# Side-chain replacements in a minibinder against a NifU-family protein

The binder covered a surface formed by an N-terminal helix, a short central helix and a later helix-and-loop segment of its target, a NifU-family SUF system FeS assembly protein from Lactobacillaceae. All structures and binding outcomes here were predicted by a model, and none was measured experimentally.

Target sequence: MGLAKLNELYKTVIIDHAQFPRHKGELADPTGEKRLKNPTCGDVIKVSVVVKDGQINDVAFDGSGCTISQASASLMTTVLIGKDVKTARKLILAFSKLISGDEIDDEDEELLGDAAIVGTVAEFPTRIKCAALAWHAMDEVLNEEGSGASD

Starting binder: GEEERRALQQAEEMSDVLIFYAPRNPEGFLEIADELLAAVPHMSPELREELLRRLERDYREYVEYRGEDSRFARVMKRFIERFRRQ

In silico complex, binder last:
């Protein structure tokens, strides 16, 4: 049974994003890129962004890894594209709390949308690093974009 | 062949995502459990061991979090036992 057939039967967000990743690939003229590797499972994620005037105009990811890391990266792109950098950093923090089992504000959970399902990994601590990899790469690239800009 | 490769890919993907689905739909899990187990004899020993390690780790972590008497823990335990016997 393939992921598409499984998604039809169970209607899970994770399978949808694993089967049909959003924004997977490269950007032609990114303003920042970051590549991270999860040493525990060997997952590798590269995140590319276009940030202009404090807004995230585009995000792409590429790499290899388990279904969870790929689906989480895909979900991240759908959450963060169109957000200003300040809001994106708040949501990255909220996601980090969520996957660690901490409570987050209802407003942040609403803005995370479908990505909130990844919070289930709190019950499976070893998988937290897989879920976090793309979001951590995004945090680092936004730190680099932010440190290049004045407050 | 290609059928075996696809079955192995499905089994690997299934084991990675069952933690998001199975606790809420034990009937749905039972439907896919037979298909996953049917793929096991076609797995390389390395893939079989890796998937078993992942399943056992997920089970242990979940039990530590939710307890071994939870519905998902019991379903997962029986699935792992069947996996080993393949």
């Amino acid at each position: 049974m393939g992921l598409a057939k499984l998604n039809e039967l169970y209607k899970t967000v994770i399978i949808d994003h694993a089967q049909f990743p959003r924004h997977k690939g490269e950007l032609a003229d990114p303003t920042g890129e970051k590549r991270l590797k999860n040493p525990t499972c060997g997952d590798v994620i590269k995140v590319s962004v276009v940030v202009k005037d404090g807004q995230i105009n585009d995000v792409a990811f590429d790499g290899s890894g388990c279904t969870i890391s790929q689906a989480s990266a895909s979900l991240m792109t759908t959450v963060l594209i169109g957000k200003d950098v300040k809001t994106a950093r708040k949501l990255i923090l909220a996601f980090s709390k969520l996957i660690s089992g901490d409570e987050i504000d209802d407003e942040d959970e609403e803005l995370l949308g479908d990505a909130a399902i990844v919070g289930t990994v709190a019950e499976f601590p070893t998988r937290i690093k897989c879920a976090a990899l793309a979001w951590h790469a995004m945090d680092e690239v936004l730190n680099e974009e932010g440190s290049g800009a004045s407050d | 062949g290609e059928e075996e490769r696809r079955a192995l890919q499905q089994a690997e993907e299934m084991s990675d995502v069952l933690i998001f689905y199975a606790p809420r739909n034990p009937e749905g899990f039972l439907e896919i459990a037979d298909e996953l187990l049917a793929a096991v004899p076609h797995m390389s020993p390395e893939l079989r061991e890796e998937l078993l390690r992942r399943l056992e780790r997920d089970y242990r972590e979940y039990v530590e979090y939710r307890g071994e008497d939870s519905r998902f823990a019991r379903v997962m335990k029986r699935f792992i036992e069947r996996f080993r016997r393949q």

Each mutant was built from and compared with the reference, the best design up to that point. All replacements were in the binder.

## I19P and F20L

Together, I19P and F20L were predicted to strengthen binding greatly. Binder F20 had rested among target I14, I68, I117, V118, T120 and V121, and L20 kept most of this largely hydrophobic patch. P19 retained I19's contact with target F124 but left R127. Both new residues hydrogen-bonded to target T120 through their backbones. The smaller leucine may have let helix 1 settle closer, although its contribution could not be separated from the proline's. This mutant became the reference.

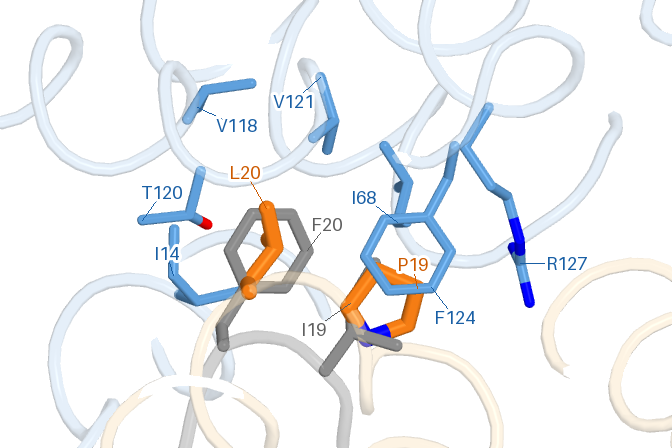
I19P and F20L near target I14, I68, T120 and F124, with old side chains gray, new ones orange and target residues blue. Each close-up shows one of several predicted models, with close polar atoms joined by dashes; the text goes by what most predictions agree on, which may be fewer bonds.

## R54F

The predicted effect of R54F was strongly negative. In binder helix 3, R54 had lain against target C66, whereas phenylalanine only grazed target R127. Binder D58 also stopped packing against R127. A rigid ring probably could not follow the path of the flexible arginine.

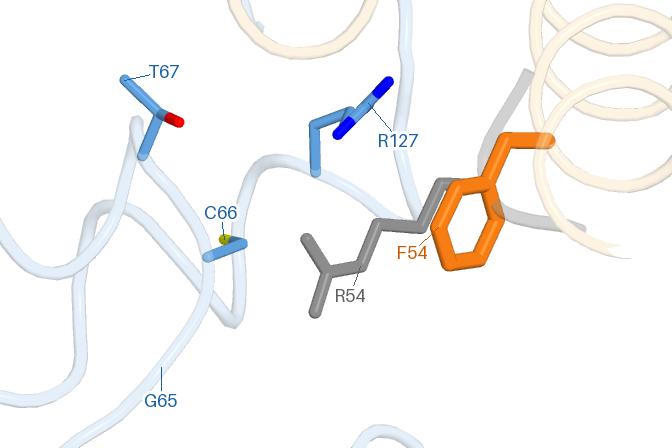
R54F beside target C66 and R127.

## N25P and E61R

With N25P and E61R, the design came out far behind in the prediction. Binder loop residue N25 had hydrogen-bonded to target Y10. E61, in helix 3, had covered target F124, P125 and T126, hydrogen-bonding to the threonine's backbone and side chain. The mutant could not be placed reliably. Arginine cannot accept hydrogen bonds as glutamate does, but the proline may also have contributed.

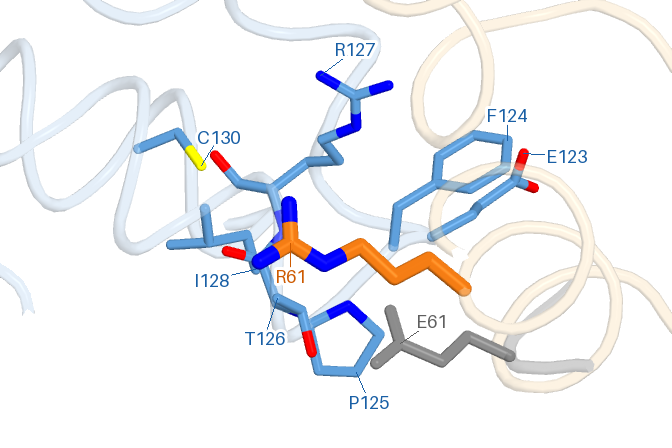
E61R near target T126 and R127, with the mutant overlaid on the reference pose.

## Q10E and E13I

Q10E with E13I was expected to help. In binder helix 1, Q10 had hydrogen-bonded to target N7 and touched I15, while E10 met target L3 instead. Position 13 moved from target T67 to A18 and Q19. Isoleucine plausibly suited the small, nonpolar A18 better than a charged group would, though neither replacement was tested alone. Both were carried forward.

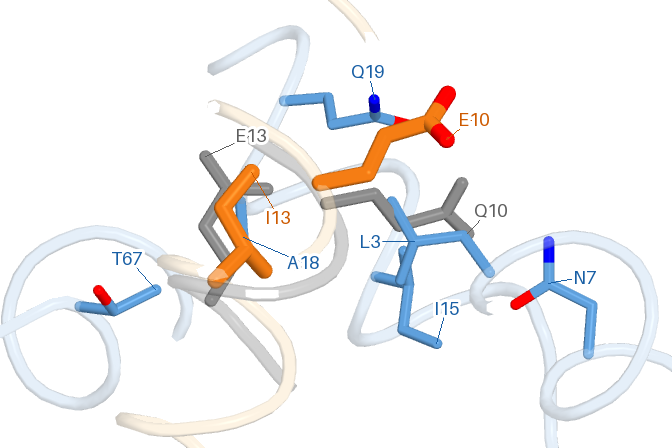
Q10E and E13I near target L3, N7, A18 and Q19.

## E31I

E31I was predicted to be highly deleterious. The glutamate, in binder helix 2, had formed a salt bridge with target K5. Isoleucine merely brushed target K5 and L9, so a charge pair appeared to have been surrendered for little nonpolar contact.

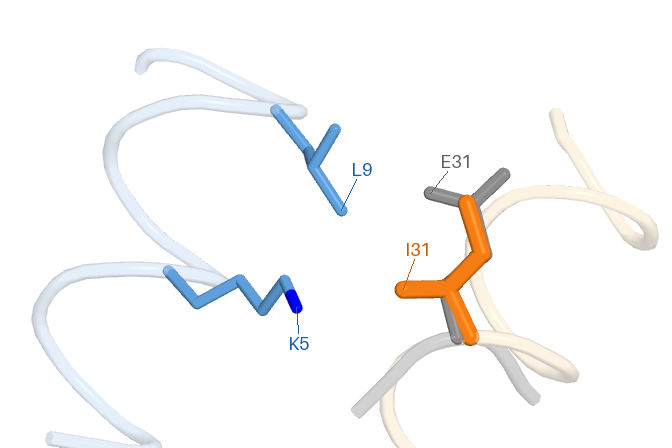
E31I beside target K5 and L9.

## A22V and E61S

The combination of A22V and E61S was expected to hurt considerably. Binder loop residue A22 had only skimmed target Y10, and valine found no lasting partner. S61 preserved the hydrogen bonds to target T126 but no longer reached F124 or P125. This suggested that glutamate's length mattered too, although valine could have shared the blame.

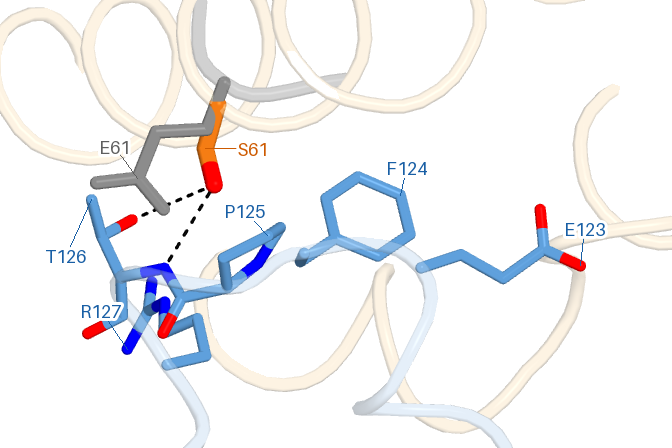
E61S beside target F124, P125 and T126.

## L20W and E61H

L20W plus E61H was predicted to weaken binding severely. No dependable pose emerged. Tryptophan may have crowded the site that binder L20 occupied between target I14, I68, V118 and V121, and histidine may have been a poor substitute for glutamate at target T126.

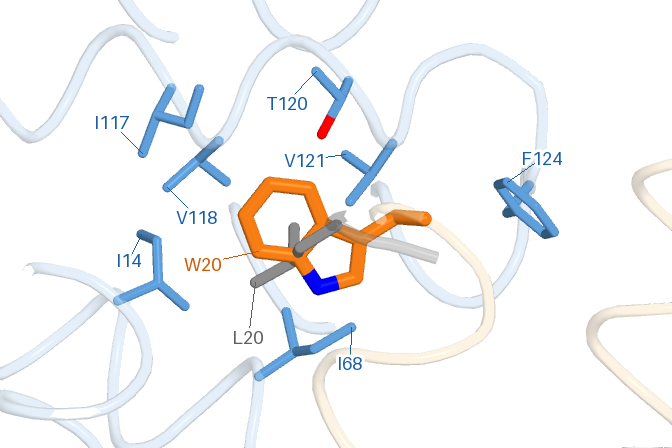
L20W near target I14, I68 and V118, with the mutant overlaid on the reference pose.

## D16L and V17M

For D16L with V17M, the predicted effect was large and negative. Binder D16 had tied helix 1 to the target through hydrogen bonds to T67 and a salt bridge with R127. The pose shifted, leaving leucine against target I14, I15, T67 and I68, while position 17 moved from target T67 and I68 to I15. The new nonpolar contacts apparently could not replace a polar anchor, though methionine's effect was not isolated.

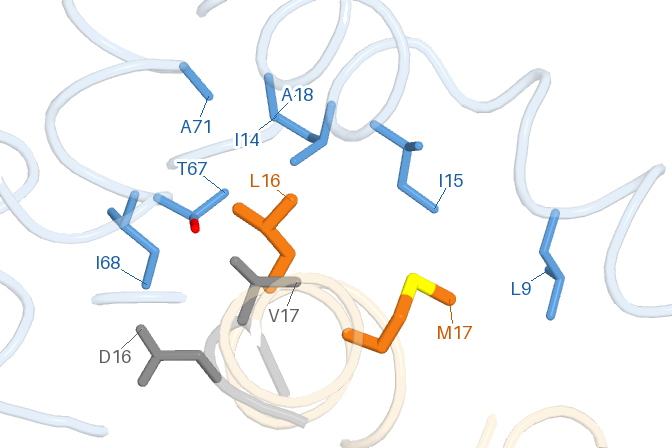
D16L and V17M near target I14, I15, T67 and I68, with the reference binder overlaid on the new pose.

## E35S and Y65R

The mutant carrying E35S and Y65R came out behind in the prediction. In binder helix 2, E35 had hydrogen-bonded to the backbone of target G2, which the shorter serine hardly reached. In helix 3, R65 kept the tyrosine's contact with target E123 and added a salt bridge. That gain seemed insufficient to offset the losses, which included contacts of binder helix 1 with target I14 and I68.

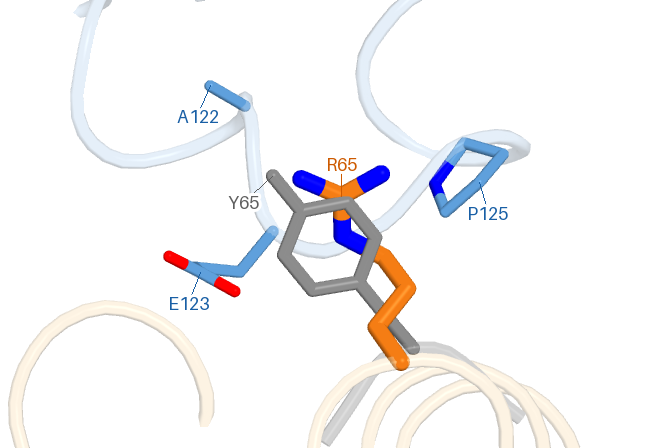
Y65R beside target A122, E123 and P125.

## L20I and R54E

L20I and R54E were jointly predicted to be deleterious. Binder I20 still met target I14 and I68 but lost V118 and V121, perhaps because it branches closer to the backbone than leucine. E54 gave up target C66 and made only marginal contact with R127, despite their opposite charges. Either change could have been responsible.

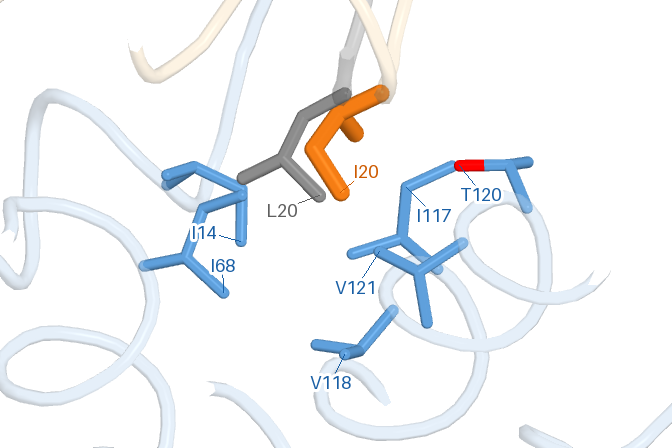
L20I among target I14, I68, V118 and V121.

## L18I

L18I was predicted to be beneficial. Neither side chain at this helix 1 position touched the target consistently. Elsewhere, binder P19 traded target I68 for R127, binder Y65 reached target A122, and binder L20 lost target V121 and its hydrogen bond to T120. These changes did not clearly explain the gain, which may have reflected packing within the binder. The mutant became the reference.

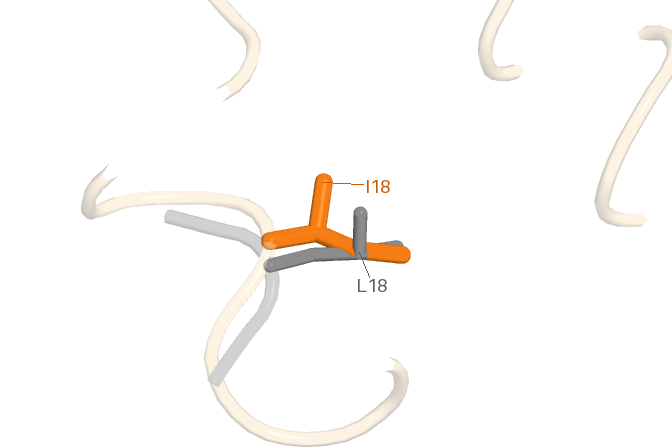
L18I, with no target residue close enough to be drawn.

## E10L and D58F

Combining E10L with D58F was expected to hurt badly. In the reference, binder E10 now lay against target I15, while D58, in helix 3, touched target F124 and formed a salt bridge with R127. The mutant had no trustworthy pose. Removing that charge pair was a plausible cause, but an effect of the leucine could not be excluded.

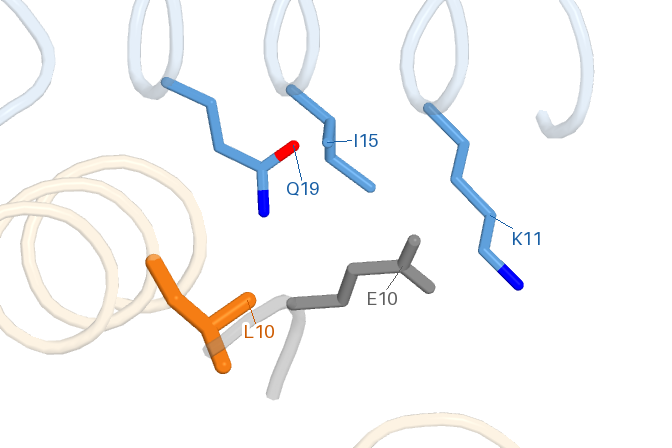
E10L near target K11, I15 and Q19, with the mutant overlaid on the reference pose.

## L20K

On its own, L20K was predicted to weaken binding sharply. Binder L20 had been nestled among target Y10, I14, I68 and V118, and with lysine the binding position became uncertain. Burying a charge among these side chains was probably too costly.

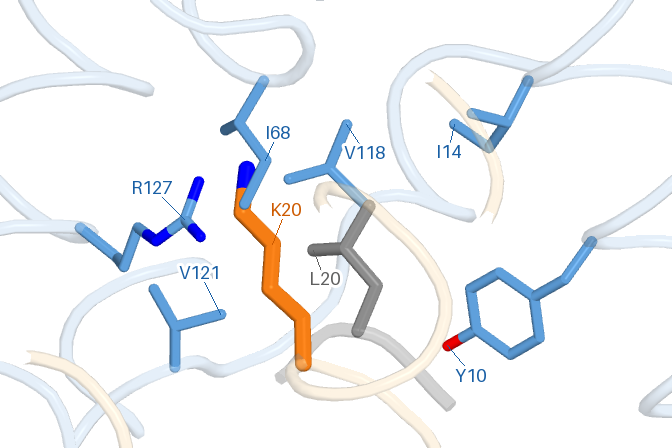
L20K near target Y10, I14, I68 and V118, with the mutant overlaid on the reference pose.

## E61F

E61F fell far behind in the prediction. The ring still touched target P125 and T126, but it lost F124 and could not hydrogen-bond to T126. The pose shifted, pulling binder E10 and M14 off target I15. Taken with the serine mutant, this suggested that the position needed both reach and hydrogen bonding.

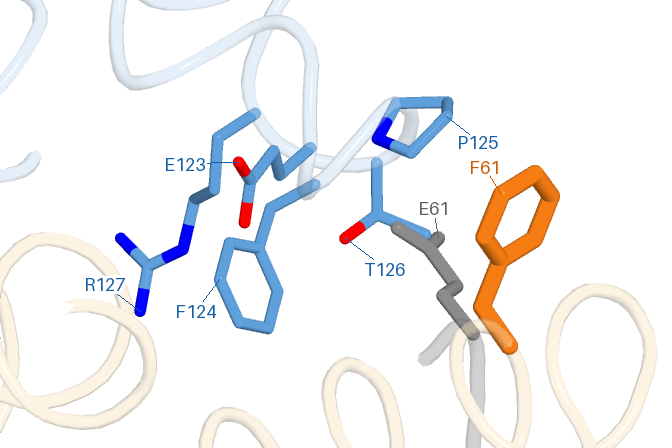
E61F beside target F124, P125 and T126.

## D58R and Y62F

The predicted effect of D58R with Y62F was heavily negative. The complex could not be modelled with confidence. Arginine put a positive charge where binder D58 had paired with target R127, making repulsion a likely explanation. Y62F, which removed only a hydroxyl from a helix 3 ring lying against target E123 and F124, was the milder change chemically but was not tested alone.

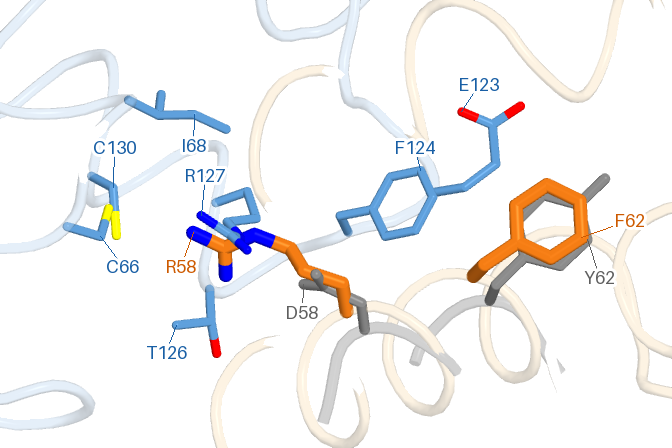
D58R and Y62F near target E123, F124 and R127, with the mutant overlaid on the reference pose.

## I13M and R57T

I13M together with R57T was predicted to be about neutral. Binder M13 kept the isoleucine's contacts with target I15, A18 and Q19 and added T67. In helix 3, threonine scarcely reached target T126, against which R57 had rested. Either both positions were tolerant or their effects cancelled. The reference was retained.

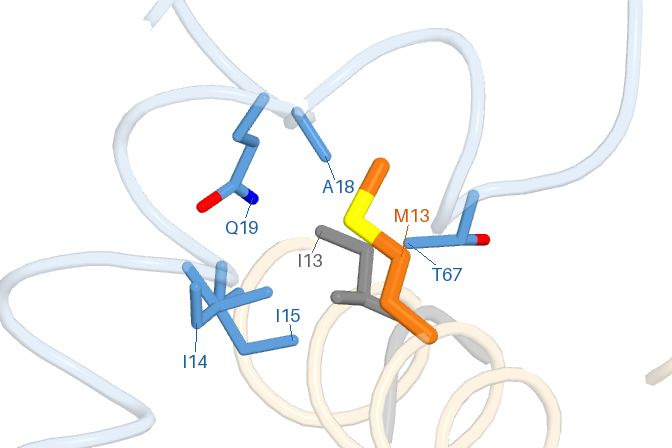
I13M near target I15, A18, Q19 and T67.

## L20F and P23E

L20F paired with P23E was predicted to be strongly deleterious. No reliable pose was obtained. Restoring the original phenylalanine may have crowded the site around target I14 and I68. The second replacement also put a charge where binder loop residue P23 had lain against target F124, so the cause remained ambiguous.

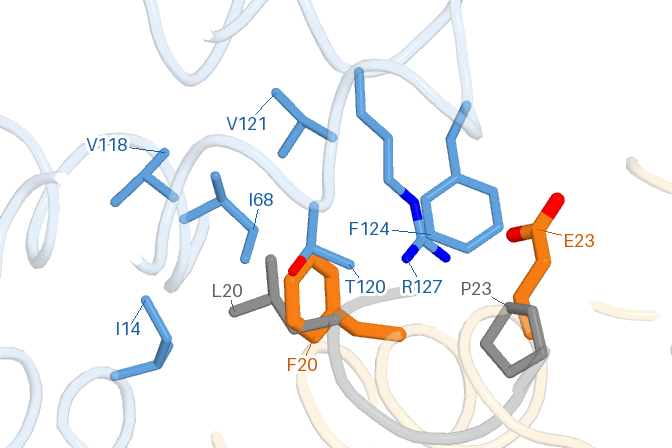
L20F and P23E near target I14, I68 and F124, with the mutant overlaid on the reference pose.

## The resulting design

The best design carried Q10E, E13I, L18I, I19P and F20L. It came out far ahead of the starting binder in the prediction, with a confidently modelled interface.

Final binder: GEEERRALQEAEIMSDVIPLYAPRNPEGFLEIADELLAAVPHMSPELREELLRRLERDYREYVEYRGEDSRFARVMKRFIERFRRQ

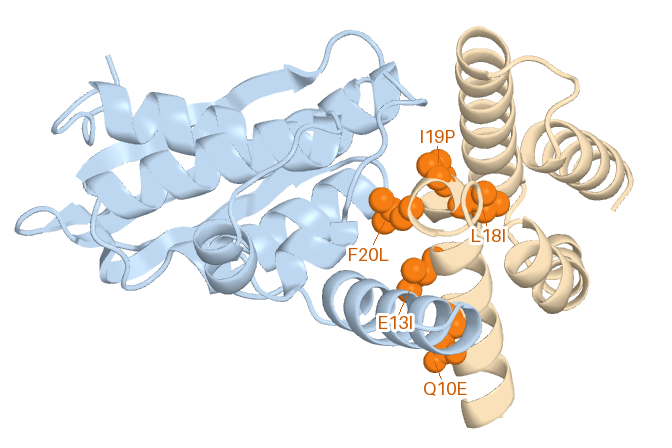
The whole final complex, with the target pale blue, the binder pale orange and side chains differing from the start shown as orange spheres.

## What the predictions favored

In binder helix 1, the predictions favored a medium-sized aliphatic residue, specifically leucine, at position 20, facing target I14, I68 and V118. It was best accompanied by P19 against target F124 and by I18, which acted without steady contact. Isoleucine or methionine at position 13 suited target I15 and A18.

The favored polar anchors were binder D16 and D58 at target R127, and binder E61, which both spanned target F124 to T126 and hydrogen-bonded to T126. Single replacements also supported keeping binder E31, modelled at that stage against target K5, and binder R54 against target C66.

The predictions argued against lysine at binder position 20, a ring at 54 or 61, and isoleucine at 31. On the less direct evidence of paired replacements, they also disfavored aromatic bulk at 20, a short side chain at 61, and loss of the negative charge at 16 or 58.